The target is a cyclic nucleotide-binding domain-containing protein from Bacteroidota.

Target sequence: MVMTEKSTEEYLIDIFKLKEAPKDKEWQDLLEHAHLRTFKKNEVILKQHLRFTDVLFVAEGILASEFTMKDKTVIGRFFTPQNLCTNFDSLLNQTVSQYKVVSMTSCKVIAISASQFMEYYYNGSSVGKILRKIVLEIITEDIWMTNVKLMYQKPEMIAFMQQHYPEIVREVPYKYVALFLGITPEAYSRILKKGYERTLLKS

Starting minibinder sequence: MKKSLRELMAINLAFILKRNSHNLKKMYDIAERKKNLARFVFPDDEEEAEKTIEDLEKVTKKSIKEAEERLKQ

Folding the sequences together gives this model.
Amino acid sequence: MVMTEKSTEEYLIDIFKLKEAPKDKEWQDLLEHAHLRTFKKNEVILKQHLRFTDVLFVAEGILASEFTMKDKTVIGRFFTPQNLCTNFDSLLNQTVSQYKVVSMTSCKVIAISASQFMEYYYNGSSVGKILRKIVLEIITEDIWMTNVKLMYQKPEMIAFMQQHYPEIVREVPYKYVALFLGITPEAYSRILKKGYERTLLKS
Amino acid sequence: MKKSLRELMAINLAFILKRNSHNLKKMYDIAERKKNLARFVFPDDEEEAEKTIEDLEKVTKKSIKEAEERLKQ
Repeated sequence: MVMTEKSTEEYLIDIFKLKEAPKDKEWQDLLEHAHLRTFKKNEVILKQHLRFTDVLFVAEGILASEFTMKDKTVIGRFFTPQNLCTNFDSLLNQTVSQYKVVSMTSCKVIAISASQFMEYYYNGSSVGKILRKIVLEIITEDIWMTNVKLMYQKPEMIAFMQQHYPEIVREVPYKYVALFLGITPEAYSRILKKGYERTLLKS
Repeated sequence: MKKSLRELMAINLAFILKRNSHNLKKMYDIAERKKNLARFVFPDDEEEAEKTIEDLEKVTKKSIKEAEERLKQ
């Protein structure tokens, strides 16, 4: 029994939430410009202090945005399968990125050059319409997560992540989840343990 | 009780500008970048883009005024 690796097209069908491969020319053009890349855990995928020239779609695994400030590492965001990953601020303003993107697990991404992405995005094609929906969804989610992170107390934020992002809690090394939350690994572990005990006692 | 993207962006900008209230130039730069993002995310909905930009400008004007008053003291 041999499992065949998914093609770029198969990943894009899943990421674009399509039932079947489109047959139009714009889809075929997309396949010629979309490149599958594989990374091991803890690899830098998009470099800090450079302009991001790629837009990534997460096919498998989990990525994070990371930057260092005064020798302190900060995790800004996690990106999970079907997520679009780039620095839109950098892309739209043609500036260097203040953060890098690092793999939290082994991962596969579909990379499209930023210039080609923007061409699809504005040209009114079938691909462009899908990209506009994806961008609206990911930017809405990004801002929602940022606001939740700013407003919630740490136990509330952990419960929120367990409910809405169980794959992050399960698969990302918990020290990086703690860095995202701005707490120590010990504090994170303690909050998780207290929530587990409360759930068991109420059942 | 789900907030729209427009509301979320205004709340987010208010927090970020407050955290940067020591540097007026940075506050203006942040606000301009957020307006660019609003134009980008609503390419098919000009009315929503315009309303979002208007809300972001109101937040910016208020935040700048408050920062300017603080810096005078």

All structures here are computed, and the changes in binding estimated from them have not been tested by experiment.

## Round 1: F40M

F40, on the binder's second helix, nestles among target residues F88, L92, M118, Y121, Y122, V135 and I139, with a backbone hydrogen bond to Y121. The swap F40M is computed to be strongly unfavorable, and no reliable bound arrangement emerges. Methionine is hydrophobic, but its flexible chain probably cannot fill this aromatic pocket as a flat ring does. The starting sequence remains the working design.

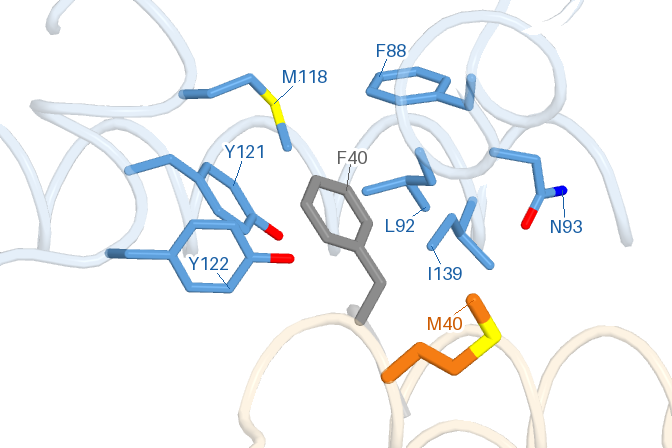
F40M, with the old side chain in gray, the new in orange, and target residues including F88, Y121 and Y122 in blue. Each close-up shows one of several predicted models, with close polar atoms joined by dashes; the text follows the consensus of the predictions, so the two can differ.

## Round 2: F40A

F40A trims the same pocket-filling side chain to a methyl group. This is predicted to impair binding severely. The binder cannot be placed with confidence, plausibly because alanine leaves the pocket largely empty. F40 stays.

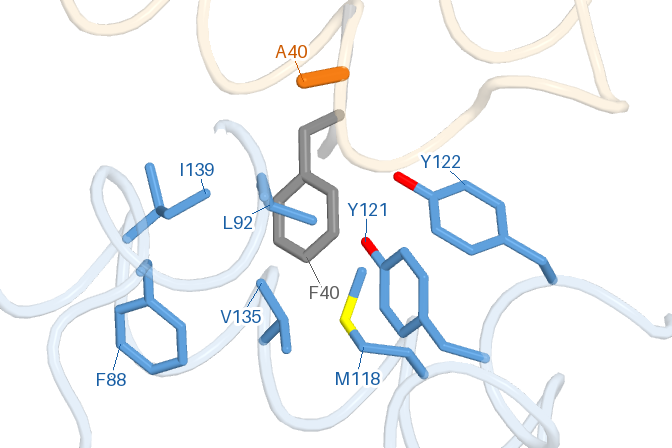
F40A amid target residues including F88, L92, M118 and Y121.

## Round 3: N12T

On the binder's first helix, N12 rests against target I143 and hydrogen-bonds to N147. With N12T, the modelled interface is about as good as before. Threonine keeps that bond and leans on target T146 instead of I143. Elsewhere, binder V41 reaches target L136, while binder L8 loses its backbone hydrogen bond to N147. Gains and losses appear to cancel, and N12 is retained.

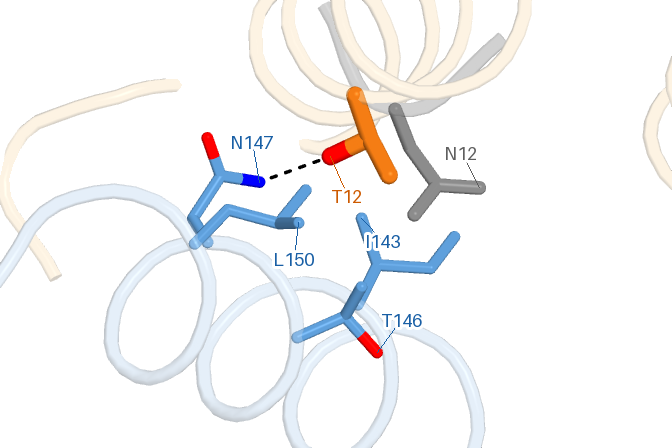
N12T beside target I143, T146, N147 and L150.

## Round 4: P43V

P43 lies in the loop after the binder's second helix, touching target Y121 and R132. The swap P43V is predicted to improve binding. Valine keeps both partners and adds target Y122, while binder V41 gains target V135 and L136. Removing proline's backbone constraint may let this stretch settle more closely against the hydrophobic surface. P43V enters the working design.

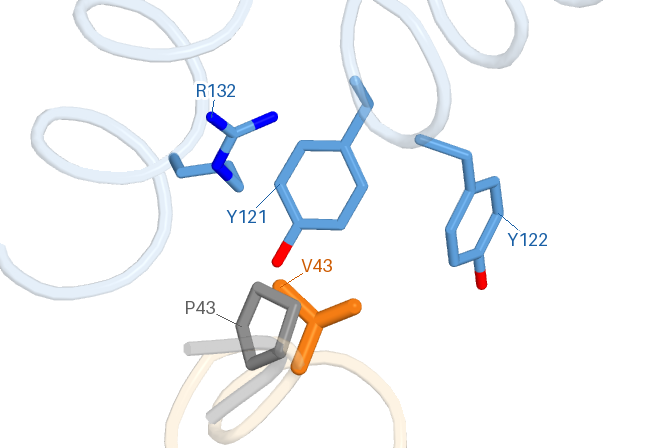
P43V with target Y121, Y122 and R132.

## Round 5: R19I

R19I replaces a first-helix arginine that lies against target L150. The modelled interface deteriorates. Isoleucine finds no lasting partner, binder N12 loses its hydrogen bond to target N147, and binder V41 parts from target V135. Arginine's long, flexible chain may provide a reach that isoleucine lacks. The working design keeps R19.

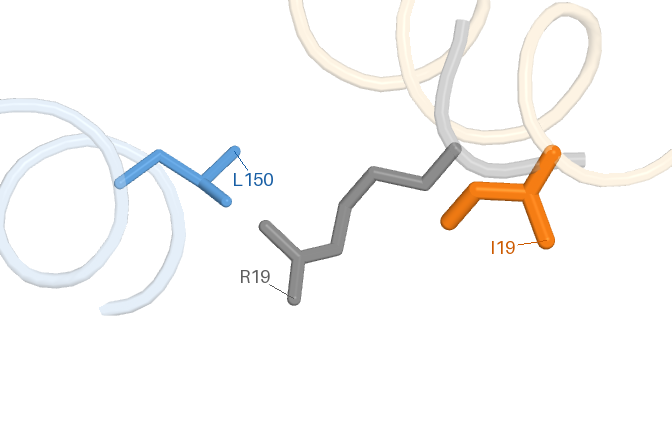
R19I near target L150.

## Round 6: N36K

N36, on the binder's second helix, hydrogen-bonds to target N93. N36K is computed to be favorable. Lysine preserves the bond and also lies against target L92, although binder V41 loses contact with target V135. The likely advantage is that lysine's hydrocarbon stem can cover a nonpolar neighbor while its amino group serves a polar one. K36 joins V43 in the working design.

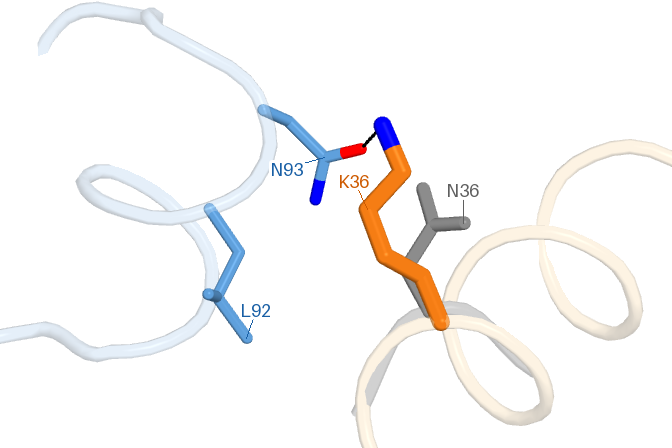
N36K alongside target L92 and N93.

## Round 7: V43E

V43E puts a negative charge where the binder's loop meets target Y121, Y122 and R132. The modelled interface deteriorates sharply, leaving no dependable bound structure. Glutamate could in principle pair with R132, but the cost of stripping water from its carboxylate beside the tyrosine rings probably outweighs any such benefit. The swap is dropped.

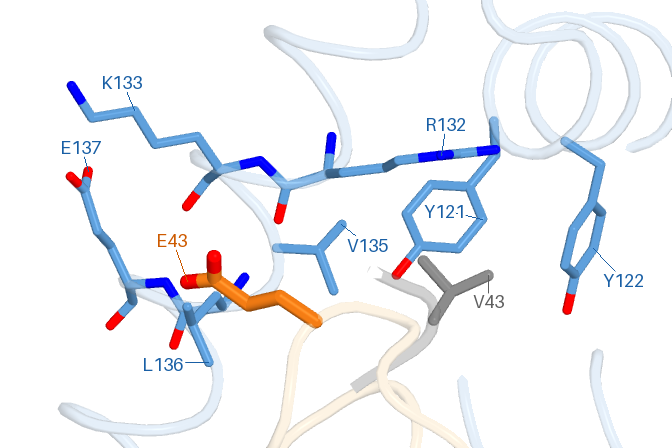
V43E laid onto the earlier design's pose, near target residues including Y121, Y122 and R132.

## Round 8: V43I

V43I lengthens the same valine, which touches target Y121, Y122 and R132, by one carbon. Predicted binding is essentially unchanged. Isoleucine meets the same partners, suggesting that valine already covers the useful surface. V43 remains.

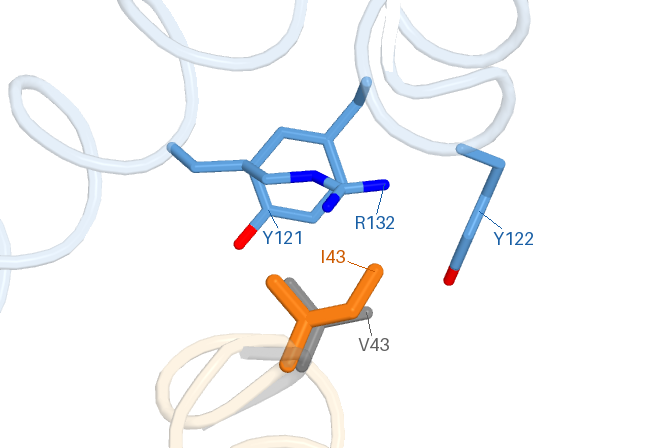
V43I against target Y121, Y122 and R132.

## Round 9: D44L

The binder's next loop residue, D44, sits against target R132 and forms a salt bridge with it. D44L is predicted to impair binding. Leucine still touches the arginine but cannot pair with its charge, and binder F42 loses contact with target L136. Charge complementarity seems to matter more here than nonpolar surface, so D44 is kept.

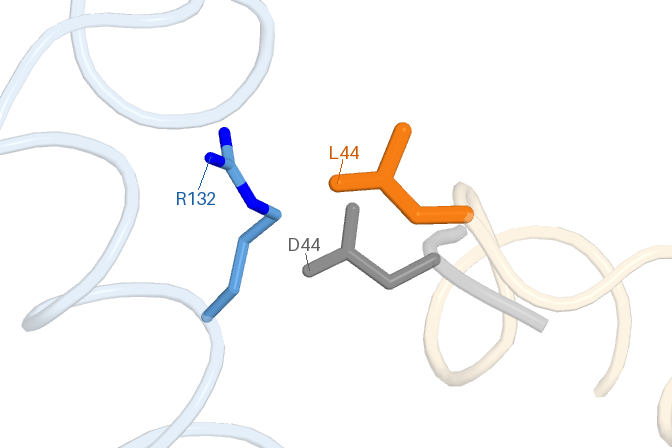
D44L next to target R132.

## Round 10: K36L

K36L removes the binder lysine that lies on target L92 and hydrogen-bonds to N93. The swap is computed to be highly unfavorable. Leucine holds no persistent contact, and the binder shifts on the target. On its first helix, both L8 and N12 lose their hydrogen bonds to target N147, and N12 also leaves target I143. The polar link to N93 may therefore help align the whole binder. K36 stays.

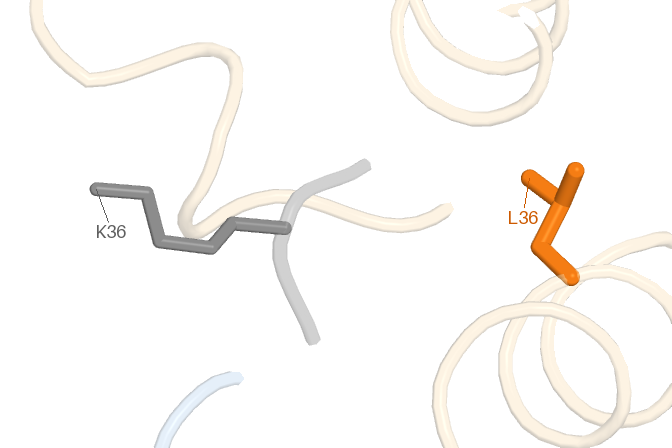
K36L, with the old binder laid onto the new pose and no target residue close enough to draw.

## Round 11: R19W

In the working design, R19 only grazes target L150. With the bulky swap R19W, the modelled interface deteriorates. Tryptophan makes no sustained contact, and packing is lost between binder R33 and target D89 and between binder F42 and target L136. As in round 5, a hydrophobic replacement finds no partner, though arginine's faint contact does not explain why it fares better. R19 is retained.

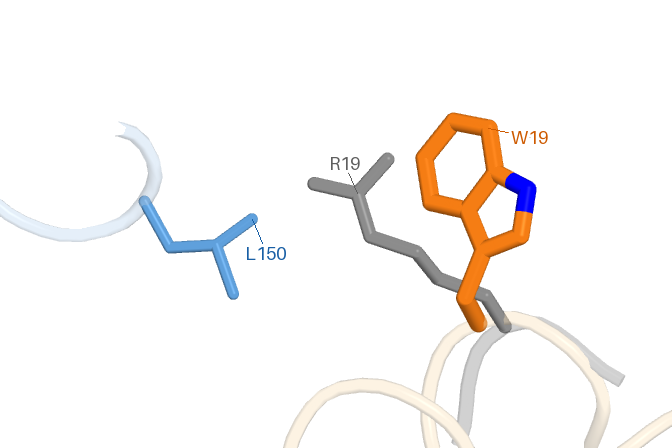
R19W in the vicinity of target L150.

## Round 12: F40I

F40I places a branched aliphatic side chain where the binder's ring meets target F88, L92, M118, Y121, Y122 and V135. It is predicted to impair binding greatly, and the model gives no trustworthy placement. Taken with methionine and alanine, isoleucine suggests that hydrophobicity alone is insufficient and that the pocket favors the ring's size and shape. The working design keeps F40.

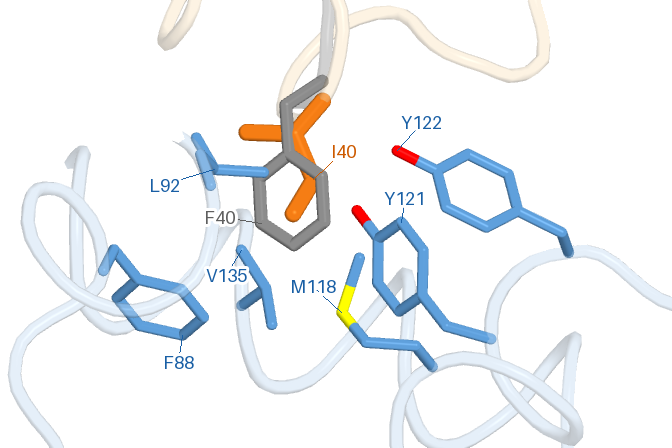
F40I among target F88, L92, M118, Y121, Y122 and V135.

## Round 13: L5F

Near the start of the binder's first helix, L5 touches target T140. L5F is computed to be roughly neutral. The ring spreads across target L136, I139, T140 and I143, and binder L8 also gains I143. The contacts do not explain why this broader footprint brings no advantage. L5 is carried forward.

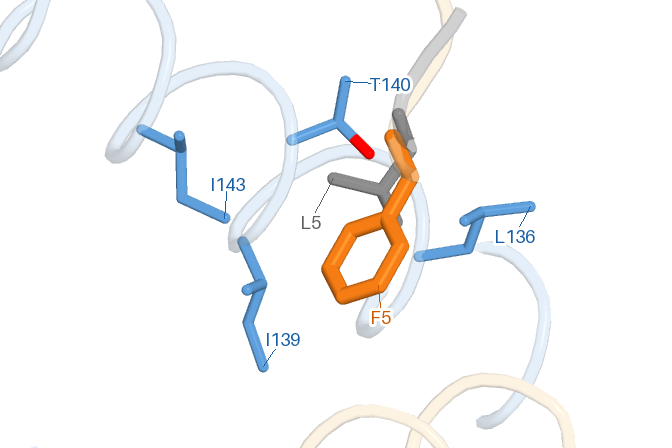
L5F with target L136, I139, T140 and I143.

## Round 14: V43M

V43M exchanges the loop valine on target Y121, Y122 and R132 for a longer, unbranched side chain. The modelled interface holds steady. Methionine touches the same residues, so this site appears to accept several nonpolar shapes. Valine stays in the working design.

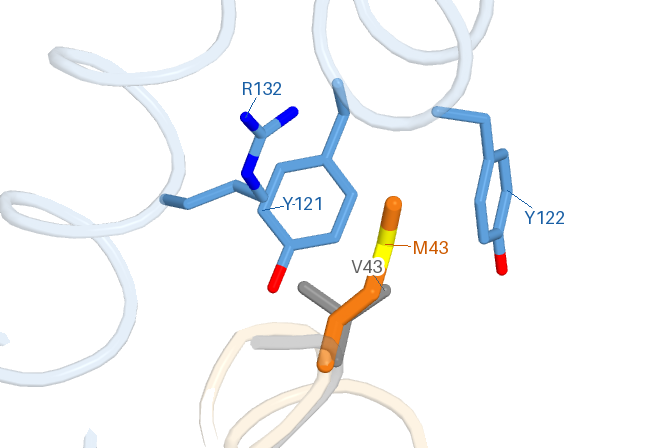
V43M beside target Y121, Y122 and R132.

## Round 15: L8V

L8, on the binder's first helix, rests on target W144 and has a backbone hydrogen bond to N147. Shortening it through L8V is computed to be unfavorable. Valine retains both interactions and adds target I143. Binder L5 gains target L136, while binder R33 loses its packing against target D89. These mixed changes offer no clear cause, though valine's lower helix propensity may contribute. L8 is kept.

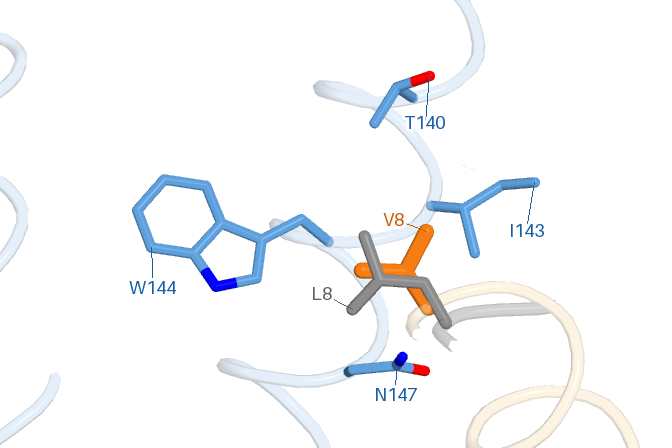
L8V near target T140, I143, W144 and N147.

## Round 16: K36W

K36W sets a large aromatic group in place of the binder lysine that spans target L92 and N93. The modelled interface deteriorates badly. Tryptophan merely brushes L92 and makes no hydrogen bond to N93, while binder R33 no longer packs against target D89 or N93. As with leucine, losing the polar link is a likely cause, and the rigid ring may also crowd its neighbors. Lysine remains.

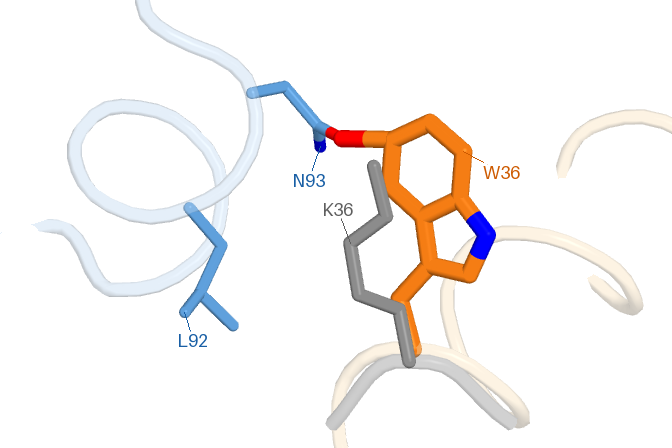
K36W next to target L92 and N93.

## Round 17: L37V

L37, on the working design's second helix, makes only glancing contact with target L92 and I139. L37V is predicted to impair binding. Valine keeps just the light touch on L92, while binder V41 regains target V135. With so little direct contact at stake, leucine may matter mainly by supporting the helix that presents K36 and F40. The swap is set aside.

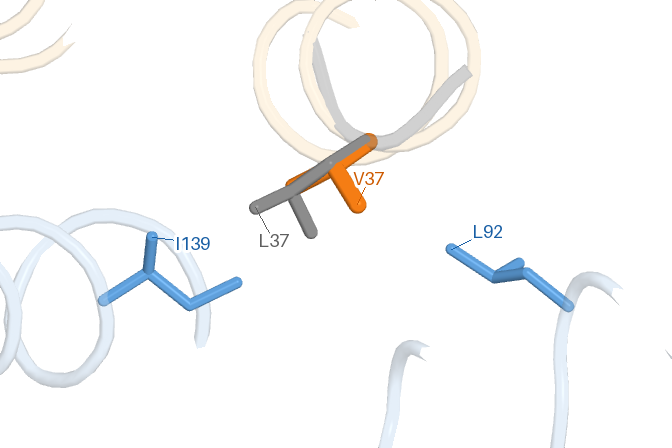
L37V with target L92 and I139.

## The resulting design

The best design of the series carries P43V and N36K, which together are predicted to improve binding greatly over the start.

Final sequence: MKKSLRELMAINLAFILKRNSHNLKKMYDIAERKKKLARFVFVDDEEEAEKTIEDLEKVTKKSIKEAEERLKQ

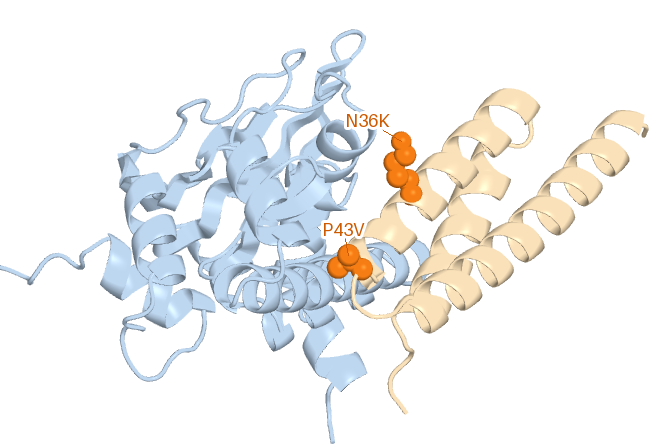
The whole final complex, with the target in pale blue, the binder in pale orange, and the side chains changed by N36K and P43V as orange spheres.

The predictions favor a binder anchored by phenylalanine at position 40, in the target pocket formed by F88, L92, M118, Y121, Y122 and V135. Binder position 36 does best with lysine, which combines packing on target L92 with a hydrogen bond to N93. Position 43 suits valine, isoleucine or methionine against the target's tyrosines. Salt bridges flank this core, from binder D44 to target R132 and from binder R33 to target D89, although R33 itself is never varied.

Along the binder's first helix, the models favor leucine at position 8 against target W144 and arginine at 19. Position 12 accepts asparagine or threonine, each bonding to target N147, and position 5 accepts leucine or phenylalanine.

The predictions weigh most heavily against removing the ring at binder position 40, placing glutamate at 43, or putting leucine or tryptophan at 36. They also disfavor proline at 43, hydrophobic replacements at 19 and 44, and valine for the helical leucines at 8 and 37.